Tuning a minibinder against a bacterial GIY-YIG protein

The target is a bacterial protein containing a GIY-YIG domain, a fold often found in nucleases. The site is a patch of strands flanked by loops, with a mix of hydrophobic side chains, charges and exposed backbone.

Target sequence: MGVNVTISNLNCYCVPLVEADFKDIAAIYIILCVNSDKSWTVIDVGQSGELGERINNHDRIDCWKRKCLNNNIWVCIYPMPTLKYTKENRLKLESELRSKYHNLCGKR

Starting 70-residue binder: SEEEEKEVAAAEKEMLALAKKLKKTGLTPDEQVVALQDLYEVLAAKSKDPDAVGIKYQPAAAMLFFKGYQ

This is the structural model for those sequences.
Amino acid sequence: MGVNVTISNLNCYCVPLVEADFKDIAAIYIILCVNSDKSWTVIDVGQSGELGERINNHDRIDCWKRKCLNNNIWVCIYPMPTLKYTKENRLKLESELRSKYHNLCGKR
Amino acid sequence: SEEEEKEVAAAEKEMLALAKKLKKTGLTPDEQVVALQDLYEVLAAKSKDPDAVGIKYQPAAAMLFFKGYQ
């Protein structure tokens, strides 16, 4: 059960991390910390060709928990299926998104 | 408007029917997502209320995005 959220002009499908049991589709993922007033901050951006495996085994989960003390962590996805998008397309979009936000996980 | 509501309801029906059909195919998850996205884009583009179509897309997308959904 999820909701659409527009993030940096991308229409993303978002679910709580605890409900994030995705199939292995190719996508950009954006990790949000959601506040009680329903505002949110972006705490990580990544990409995967096998989204489900990536999210289930993510090496940055401890960083997400540190940046979201209320523990209300959501995973937003923007599917980029390989029939329509190359890995290079996905990597470029990931890079553009990461450049828009400060203090993301996965960098110093 | 009432006409926009009927259009959105028809779009919802089409997207749900396609998602259910796609789950029964031998297509890969990527292929299933492409097929549903293509229908969604057509329906949203011709709709007077594309945001409402996007809300109705969510359940169909969930059927294809999640393991074990339904």
């Amino acid at each position: 059960m999820g909701v659409n959220v527009t993030i940096s002009n991308l229409n993303c499908y978002c679910v709580p991390l605890v409900e994030a049991d995705f199939k292995d589709i190719a996508a950009i993922y954006i990790i949000l910390c959601v506040n009680s007033d329903k505002s949110w901050t972006v705490i990580d951006v990544g990409q995967s060709g096998e989204l489900g495996e990536r999210i289930n085994n993510h090496d940055r989960i401890d960083c997400w928990k540190r940046k979201c003390l209320n523990n209300n962590i959501w995973v937003c996805i923007y599917p980029m299926p390989t029939l329509k998008y190359t890995k290079e397309n996905r990597l470029k979009l990931e890079s553009e998104l990461r450049s828009k936000y400060h203090n993301l996980c996965g960098k110093r | 408007s009432e006409e926009e509501e009927k259009e959105v309801a028809a779009a919802e029906k089409e997207m749900l029917a396609l998602a259910k059909k796609l789950k029964k195919t031998g297509l890969t998850p990527d292929e299933q997502v492409v097929a549903l996205q293509d229908l969604y884009e057509v329906l949203a583009a011709k709709s007077k209320d594309p945001d409402a179509v996007g809300i109705k897309y969510q359940p169909a997308a969930a059927m294809l995005f999640f393991k074990g959904y339904q």

Nothing here is measured in a lab: structures and outcomes alike are computed predictions.

At the start, the binder's second helix lies along the target's P81 to K84 loop. Its third helix and tail reach across target N4 and Y13 to the D21 to K23 loop. Every substitution is in the binder and is made on the current lead, the best design so far.

As long as F66M is included, the binder is predicted to outbind the starting design. In the tail, methionine keeps phenylalanine's contacts with target Y13, D21 and F22 but loses V15, while binder V33 gains target P81. A flexible side chain may let the binder settle more comfortably. This becomes the current lead.

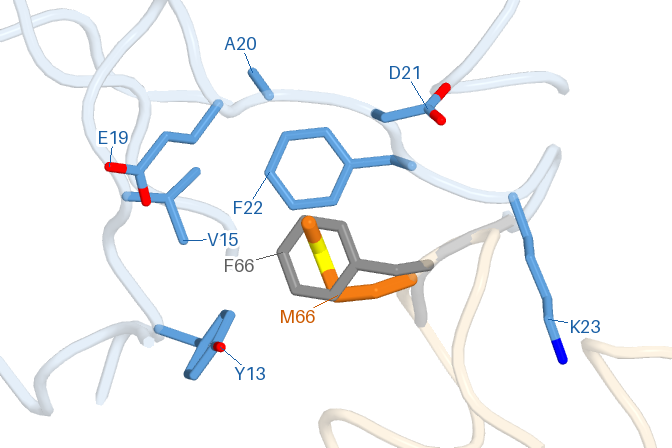
F66M near target Y13, V15, D21 and F22, with the old side chain gray, the new one orange and the target blue. Throughout, dashed lines are the polar contacts of just the one model drawn; only those that persist from model to model count as bonds in the text.

A change is made to the binder, L64Y/K67D, and the predicted outcome is a decline in binding. Position 64, in the third helix, only grazes target K23 either way. D67 keeps the backbone hydrogen bond to target D21 but stops packing on D21 and F22, and puts like charges side by side. That repulsion is a plausible cost, though the pair isn't separated.

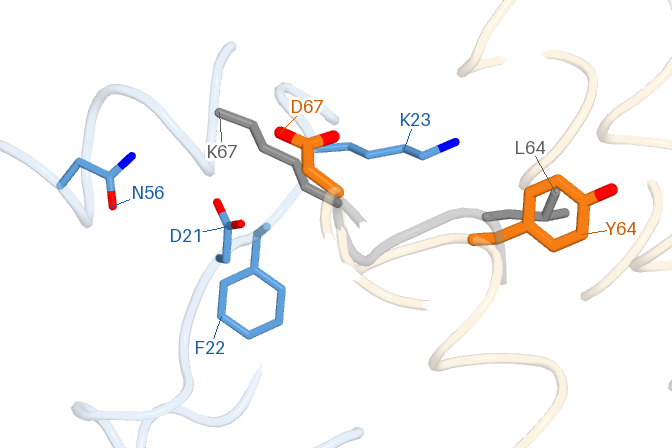
L64Y/K67D near target D21, F22 and K23.

Basically, M63E leaves predicted binding where it is. This third-helix position goes from brushing target K23 to hydrogen bonding with it through backbone, with no evident benefit. The current lead stays.

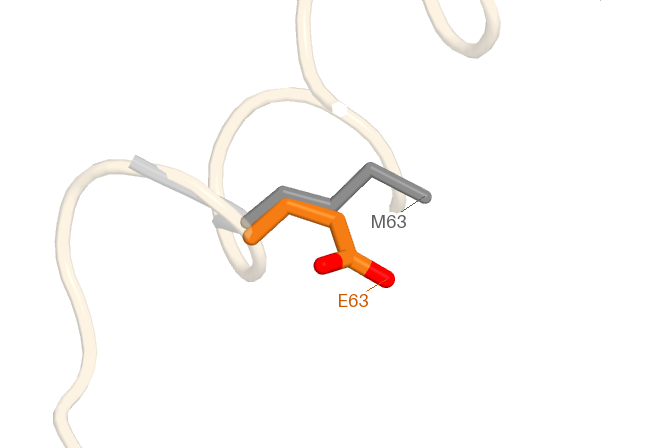
M63E, with no target residue close enough to be drawn.

Following M63E/L64Q, the target is predicted to be bound far worse than by the current lead. No reliable pose emerges. Since M63E alone is harmless, suspicion falls on L64Q, at least in this pairing. L64 hardly meets the target, so it may instead support the binder's own fold.

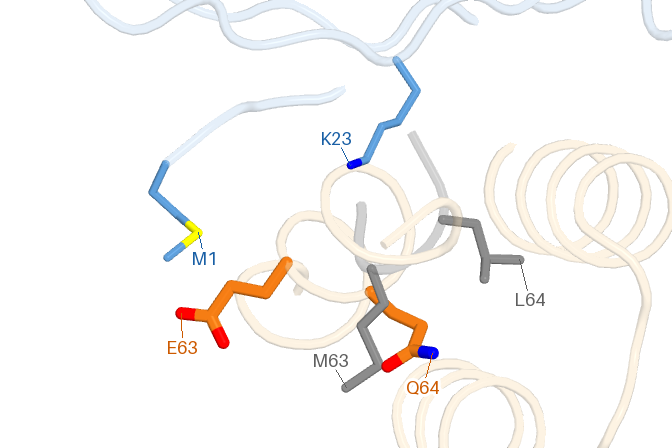
M63E/L64Q near target M1 and K23.

Introducing E41M/L64F lowers the predicted affinity. Methionine cannot replace the salt bridge from E41, in the second helix, to target K84, and finds no steady contact. F64 remains marginal, and binder A62 loses target Y13. Either substitution could be responsible.

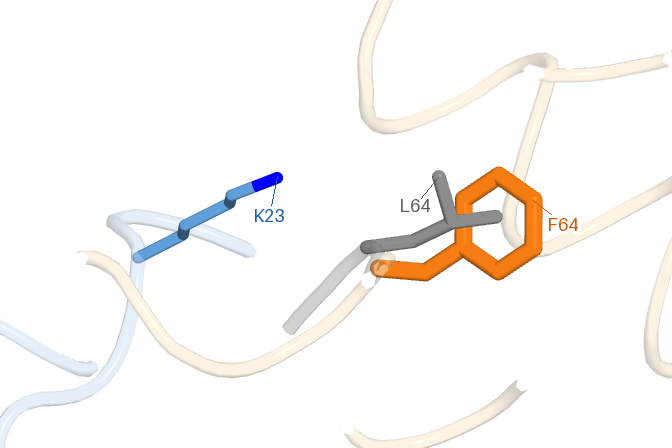
L64F beside target K23.

What the D30F variant does to predicted binding is reduce it sharply. D30, early in the second helix, hydrogen bonds to the backbone of target A26 and T82 and to the T82 side chain. A bulky ring without polar atoms cannot do that, which probably explains why the model finds no convincing pose.

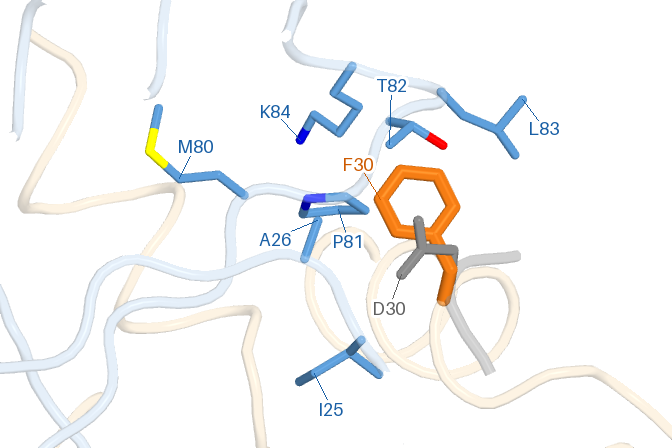
D30F overlaid on the earlier design's pose, near target I25, A26, P81 and T82.

With Q32S/E41R included, the binder is expected to fall far short of the current lead. Its placement becomes uncertain. Q32 only skims target K23, whereas R41 puts a positive charge where a salt bridge to target K84 used to be. The reversal is the likelier culprit, but it isn't tested alone.

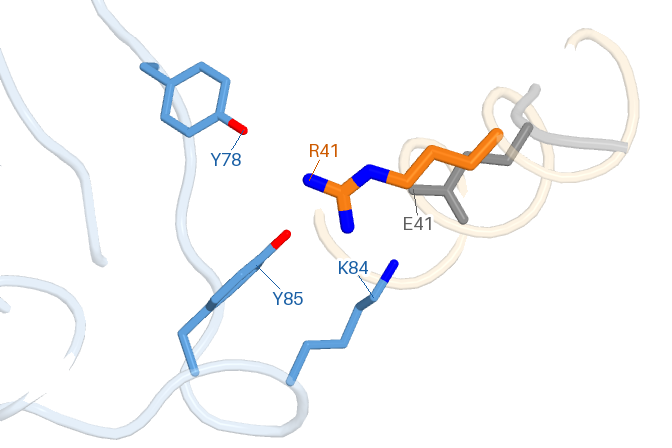
E41R overlaid on the earlier design's pose, near target Y78, K84 and Y85.

The binder next receives D30E/F65Y, and predicted binding improves. The longer E30 preserves the hydrogen bonds to target A26 and T82 and adds packing on I25 and T82. At the end of the third helix, Y65 keeps phenylalanine's contacts with target Y13, I25, I77 and P79. Both preserve the existing chemistry, and they enter the current lead with the credit undivided.

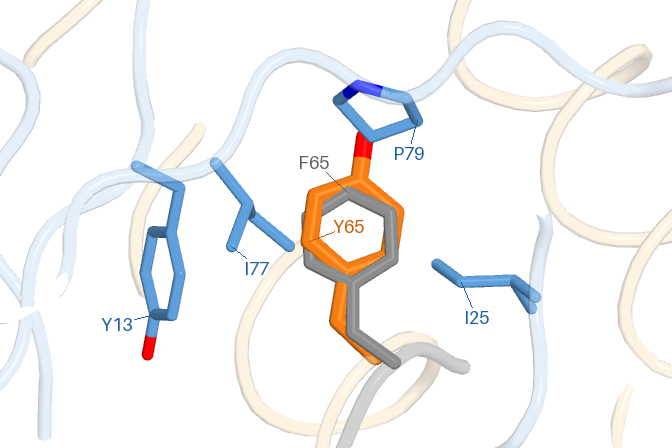
F65Y among target Y13, I25, I77 and P79.

Basically, Y65F/K67L/Y69F pushes predicted binding far downward. There is no dependable pose to inspect. F65 has worked before and Y69 scarcely reaches target M1, so one suspect is losing K67, whose positive side chain lies against the acidic target D21.

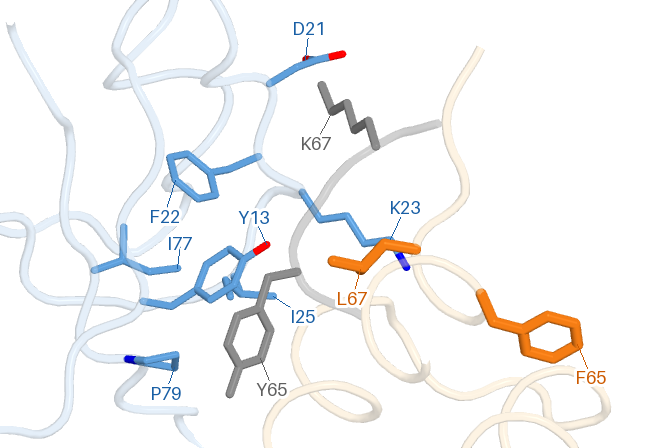
Y65F and K67L overlaid on the earlier design's pose, near target Y13, D21, F22 and K23.

Following V33T/Y65S, the target should be bound much more weakly, according to the prediction. S65 keeps the backbone hydrogen bond to target K23 but gives up the packing on Y13, I25, I77 and P79. T33, in the second helix, also loses target I25. Stripping hydrophobic cover from this patch looks costly.

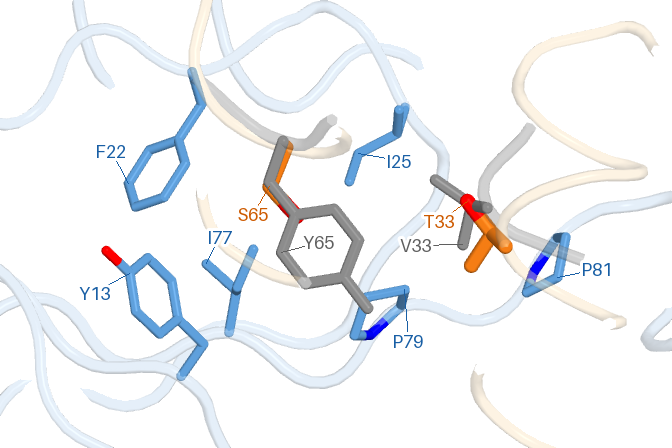
V33T/Y65S near target Y13, I25, I77, P79 and P81.

Introducing E30L/E41W greatly lowers the computed affinity. Hydrophobic side chains replace both acids, the one hydrogen bonding to target A26 and T82 and the one paired with K84. With no trustworthy pose, the blame cannot be divided.

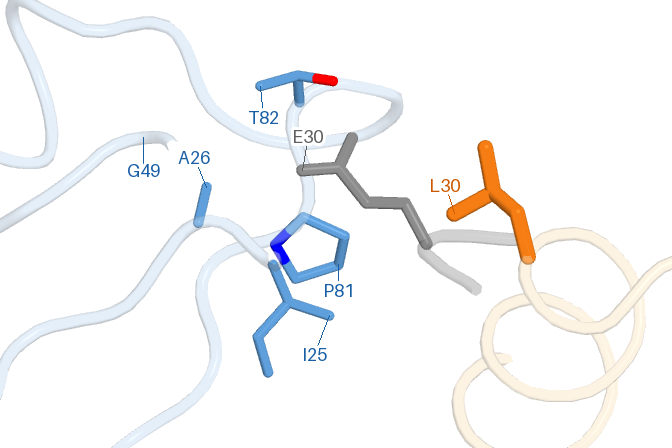
E30L near target I25, A26, P81 and T82.

What V34G/M66I does to modelled binding is cut it severely. Again the binder has no clear placement. Glycine removes the side chain resting on target P81, L83 and K84 and may loosen the second helix, while branched isoleucine may fit poorly against target Y13 and F22.

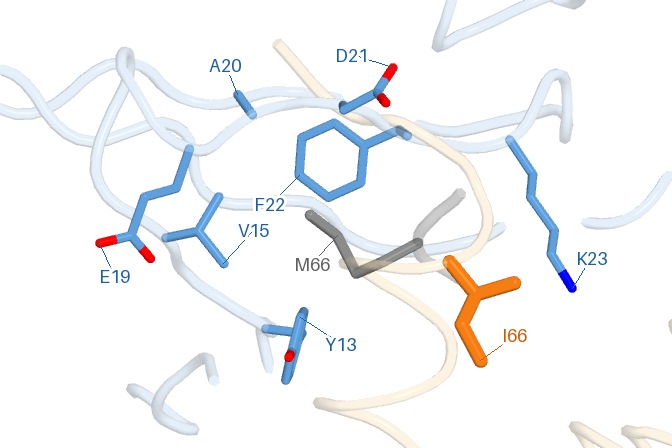
M66I overlaid on the earlier design's pose, near target Y13, V15, D21 and F22.

As long as M66F is included, this binder is predicted to underperform the current lead by a wide margin. The ring touches target D21 and F22 but misses Y13 and V15, both of which methionine reaches in this lead. Binder E30 also loses its hydrogen bond to target A26. In this setting, the rigid ring seems to disturb the fit.

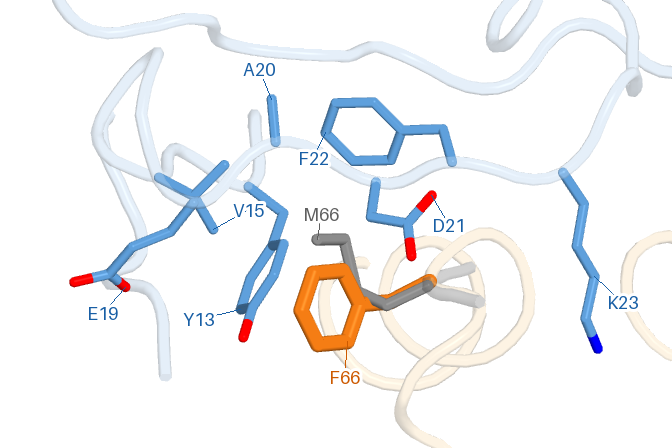
M66F near target Y13, V15, D21 and F22.

A change is made to the binder, P59E, and the outcome is a large predicted improvement. Proline rests on target M1, whereas glutamate packs on and hydrogen bonds to N4. Binder I55 gains target N4 and N11, though Y65 loses Y13. Proline interrupts a helix's backbone hydrogen bonds, so removing it may let the third helix sit better. This is the new current lead.

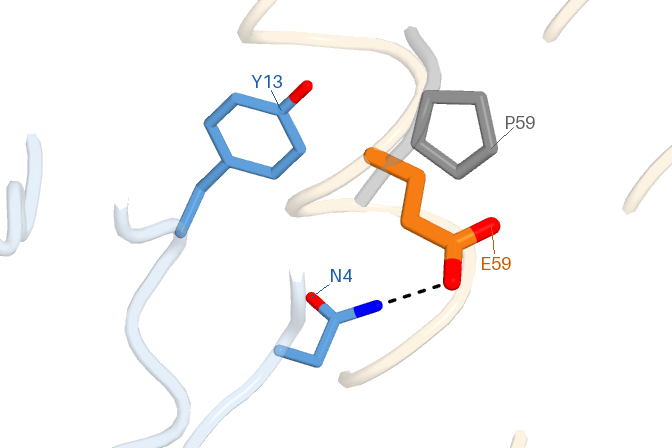
P59E near target N4 and Y13, with the old binder overlaid on the new pose.

Basically, V34A/D51N pushes predicted binding upward. Alanine retains valine's contacts with target P81, L83 and K84, so a small side chain suffices. In the third helix, N51 hydrogen bonds to target N11, which aspartate barely reaches. Either could supply the gain, and both are carried forward.

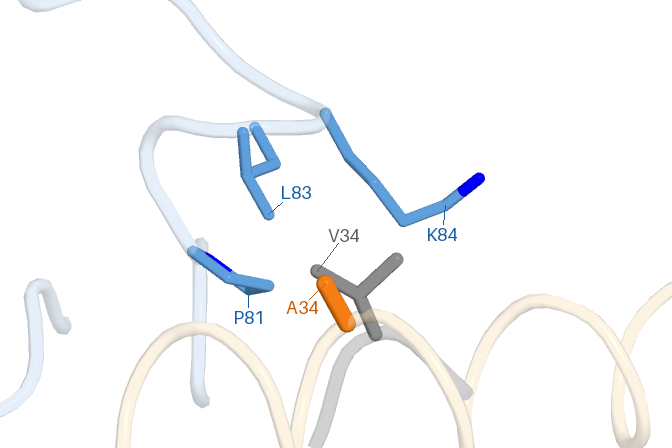
V34A against target P81, L83 and K84.

Following E30D/Q37M/M66F, the target is predicted to be bound better than by the current lead. D30 keeps the hydrogen bonds to target A26 and T82. In the second helix, M37 trades a hydrogen bond to target Y85 for packing on P81, while still touching K84 and Y85. F66 now reaches target Y13 as well as V15 and F22, so its fit apparently depends on the rest of the binder. All three join the current lead, none with separate credit.

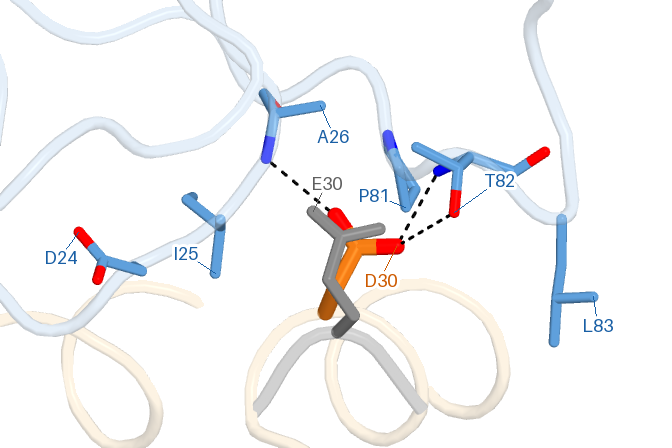
E30D near target I25, A26, P81 and T82.

Introducing V33P/F66G sharply lowers the predicted affinity. The binder adopts a different pose. Proline loses valine's hold on target P79 and P81 and may distort the second helix, while glycine has no side chain to cover target Y13, V15 and F22.

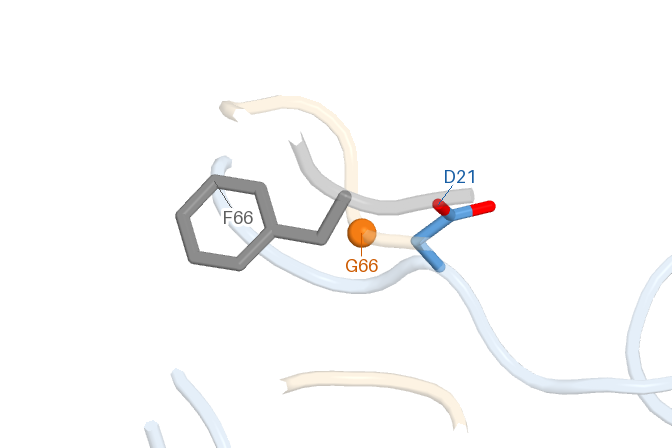
F66G near target D21, with the old binder overlaid on the new pose.

What the D30V/M37E variant does to predicted binding is reduce it. V30 still packs on target I25 and P81 but loses the hydrogen bonds to A26 and T82. E37 hydrogen bonds to target Y85 but leaves P81. The pose survives, yet the swap of polar and hydrophobic roles seems a poor trade.

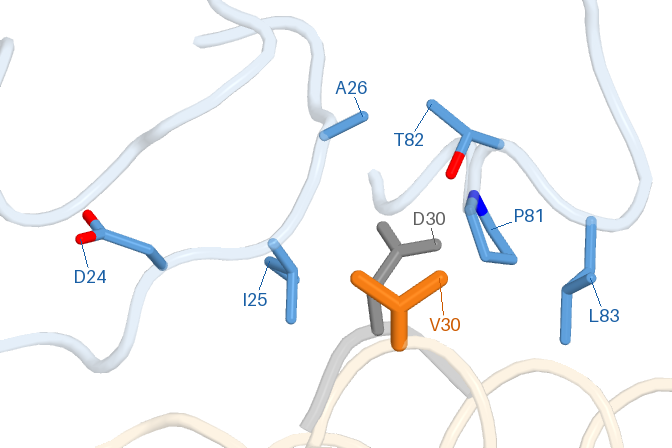
D30V near target I25, A26, P81, T82 and L83.

With E59R included, the binder is expected to track the current lead closely. Arginine drops the hydrogen bond to target N4 and only brushes the surface, while binder I55 gains a backbone hydrogen bond to N4. Since either charge works, the earlier gain probably owes more to removing proline than to adding glutamate. The current lead stays.

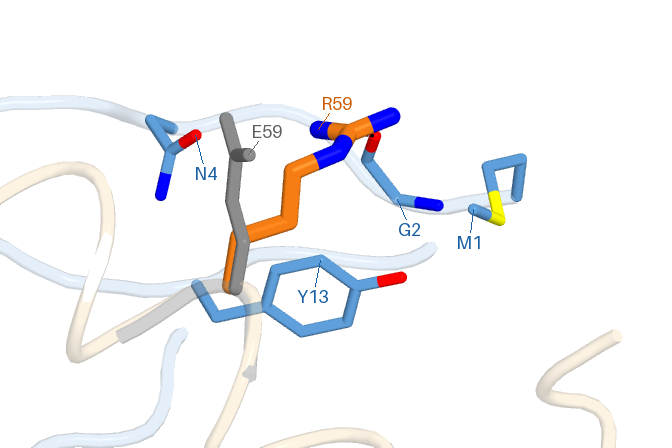
E59R near target M1, G2, N4 and Y13.

The best design overall is the one that gains E30D/Q37M/M66F. It differs from the start by V34A/Q37M/D51N/P59E/F65Y, has a confidently modelled interface, and is predicted to bind far better.

Final sequence: SEEEEKEVAAAEKEMLALAKKLKKTGLTPDEQVAALMDLYEVLAAKSKDPNAVGIKYQEAAAMLYFKGYQ

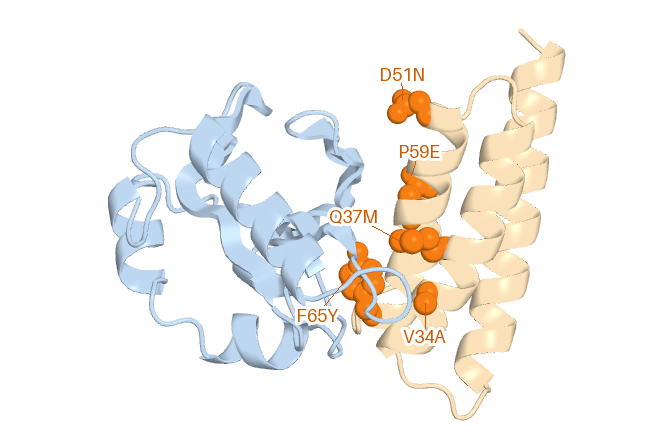
The final complex, with the target pale blue, the binder pale orange and side chains that differ from the start as orange spheres.

On the binder's second helix, the predictions favor aspartate or glutamate at 30 to hydrogen bond with target A26 and T82, and acids at 38 and 41 facing target K84. Between them, valine at 33, alanine at 34 and methionine at 37 provide hydrophobic cover around target P81.

On the third helix and tail, they favor asparagine at 51 for target N11, an aromatic ring at 65 against target I25 and I77, and lysine at 67 beside target D21. Position 66 suits methionine or phenylalanine against target V15 and F22, depending on the surrounding design. Position 59 accepts either charge.

They argue against proline at 33 or 59, glycine at 34 or 66, hydrophobic side chains at 30, shrinking 65, replacing L64, and removing or reversing the charges at 41 and 67. Many of these warnings come from combined substitutions, so they are less certain than those against phenylalanine at 30 and proline at 59.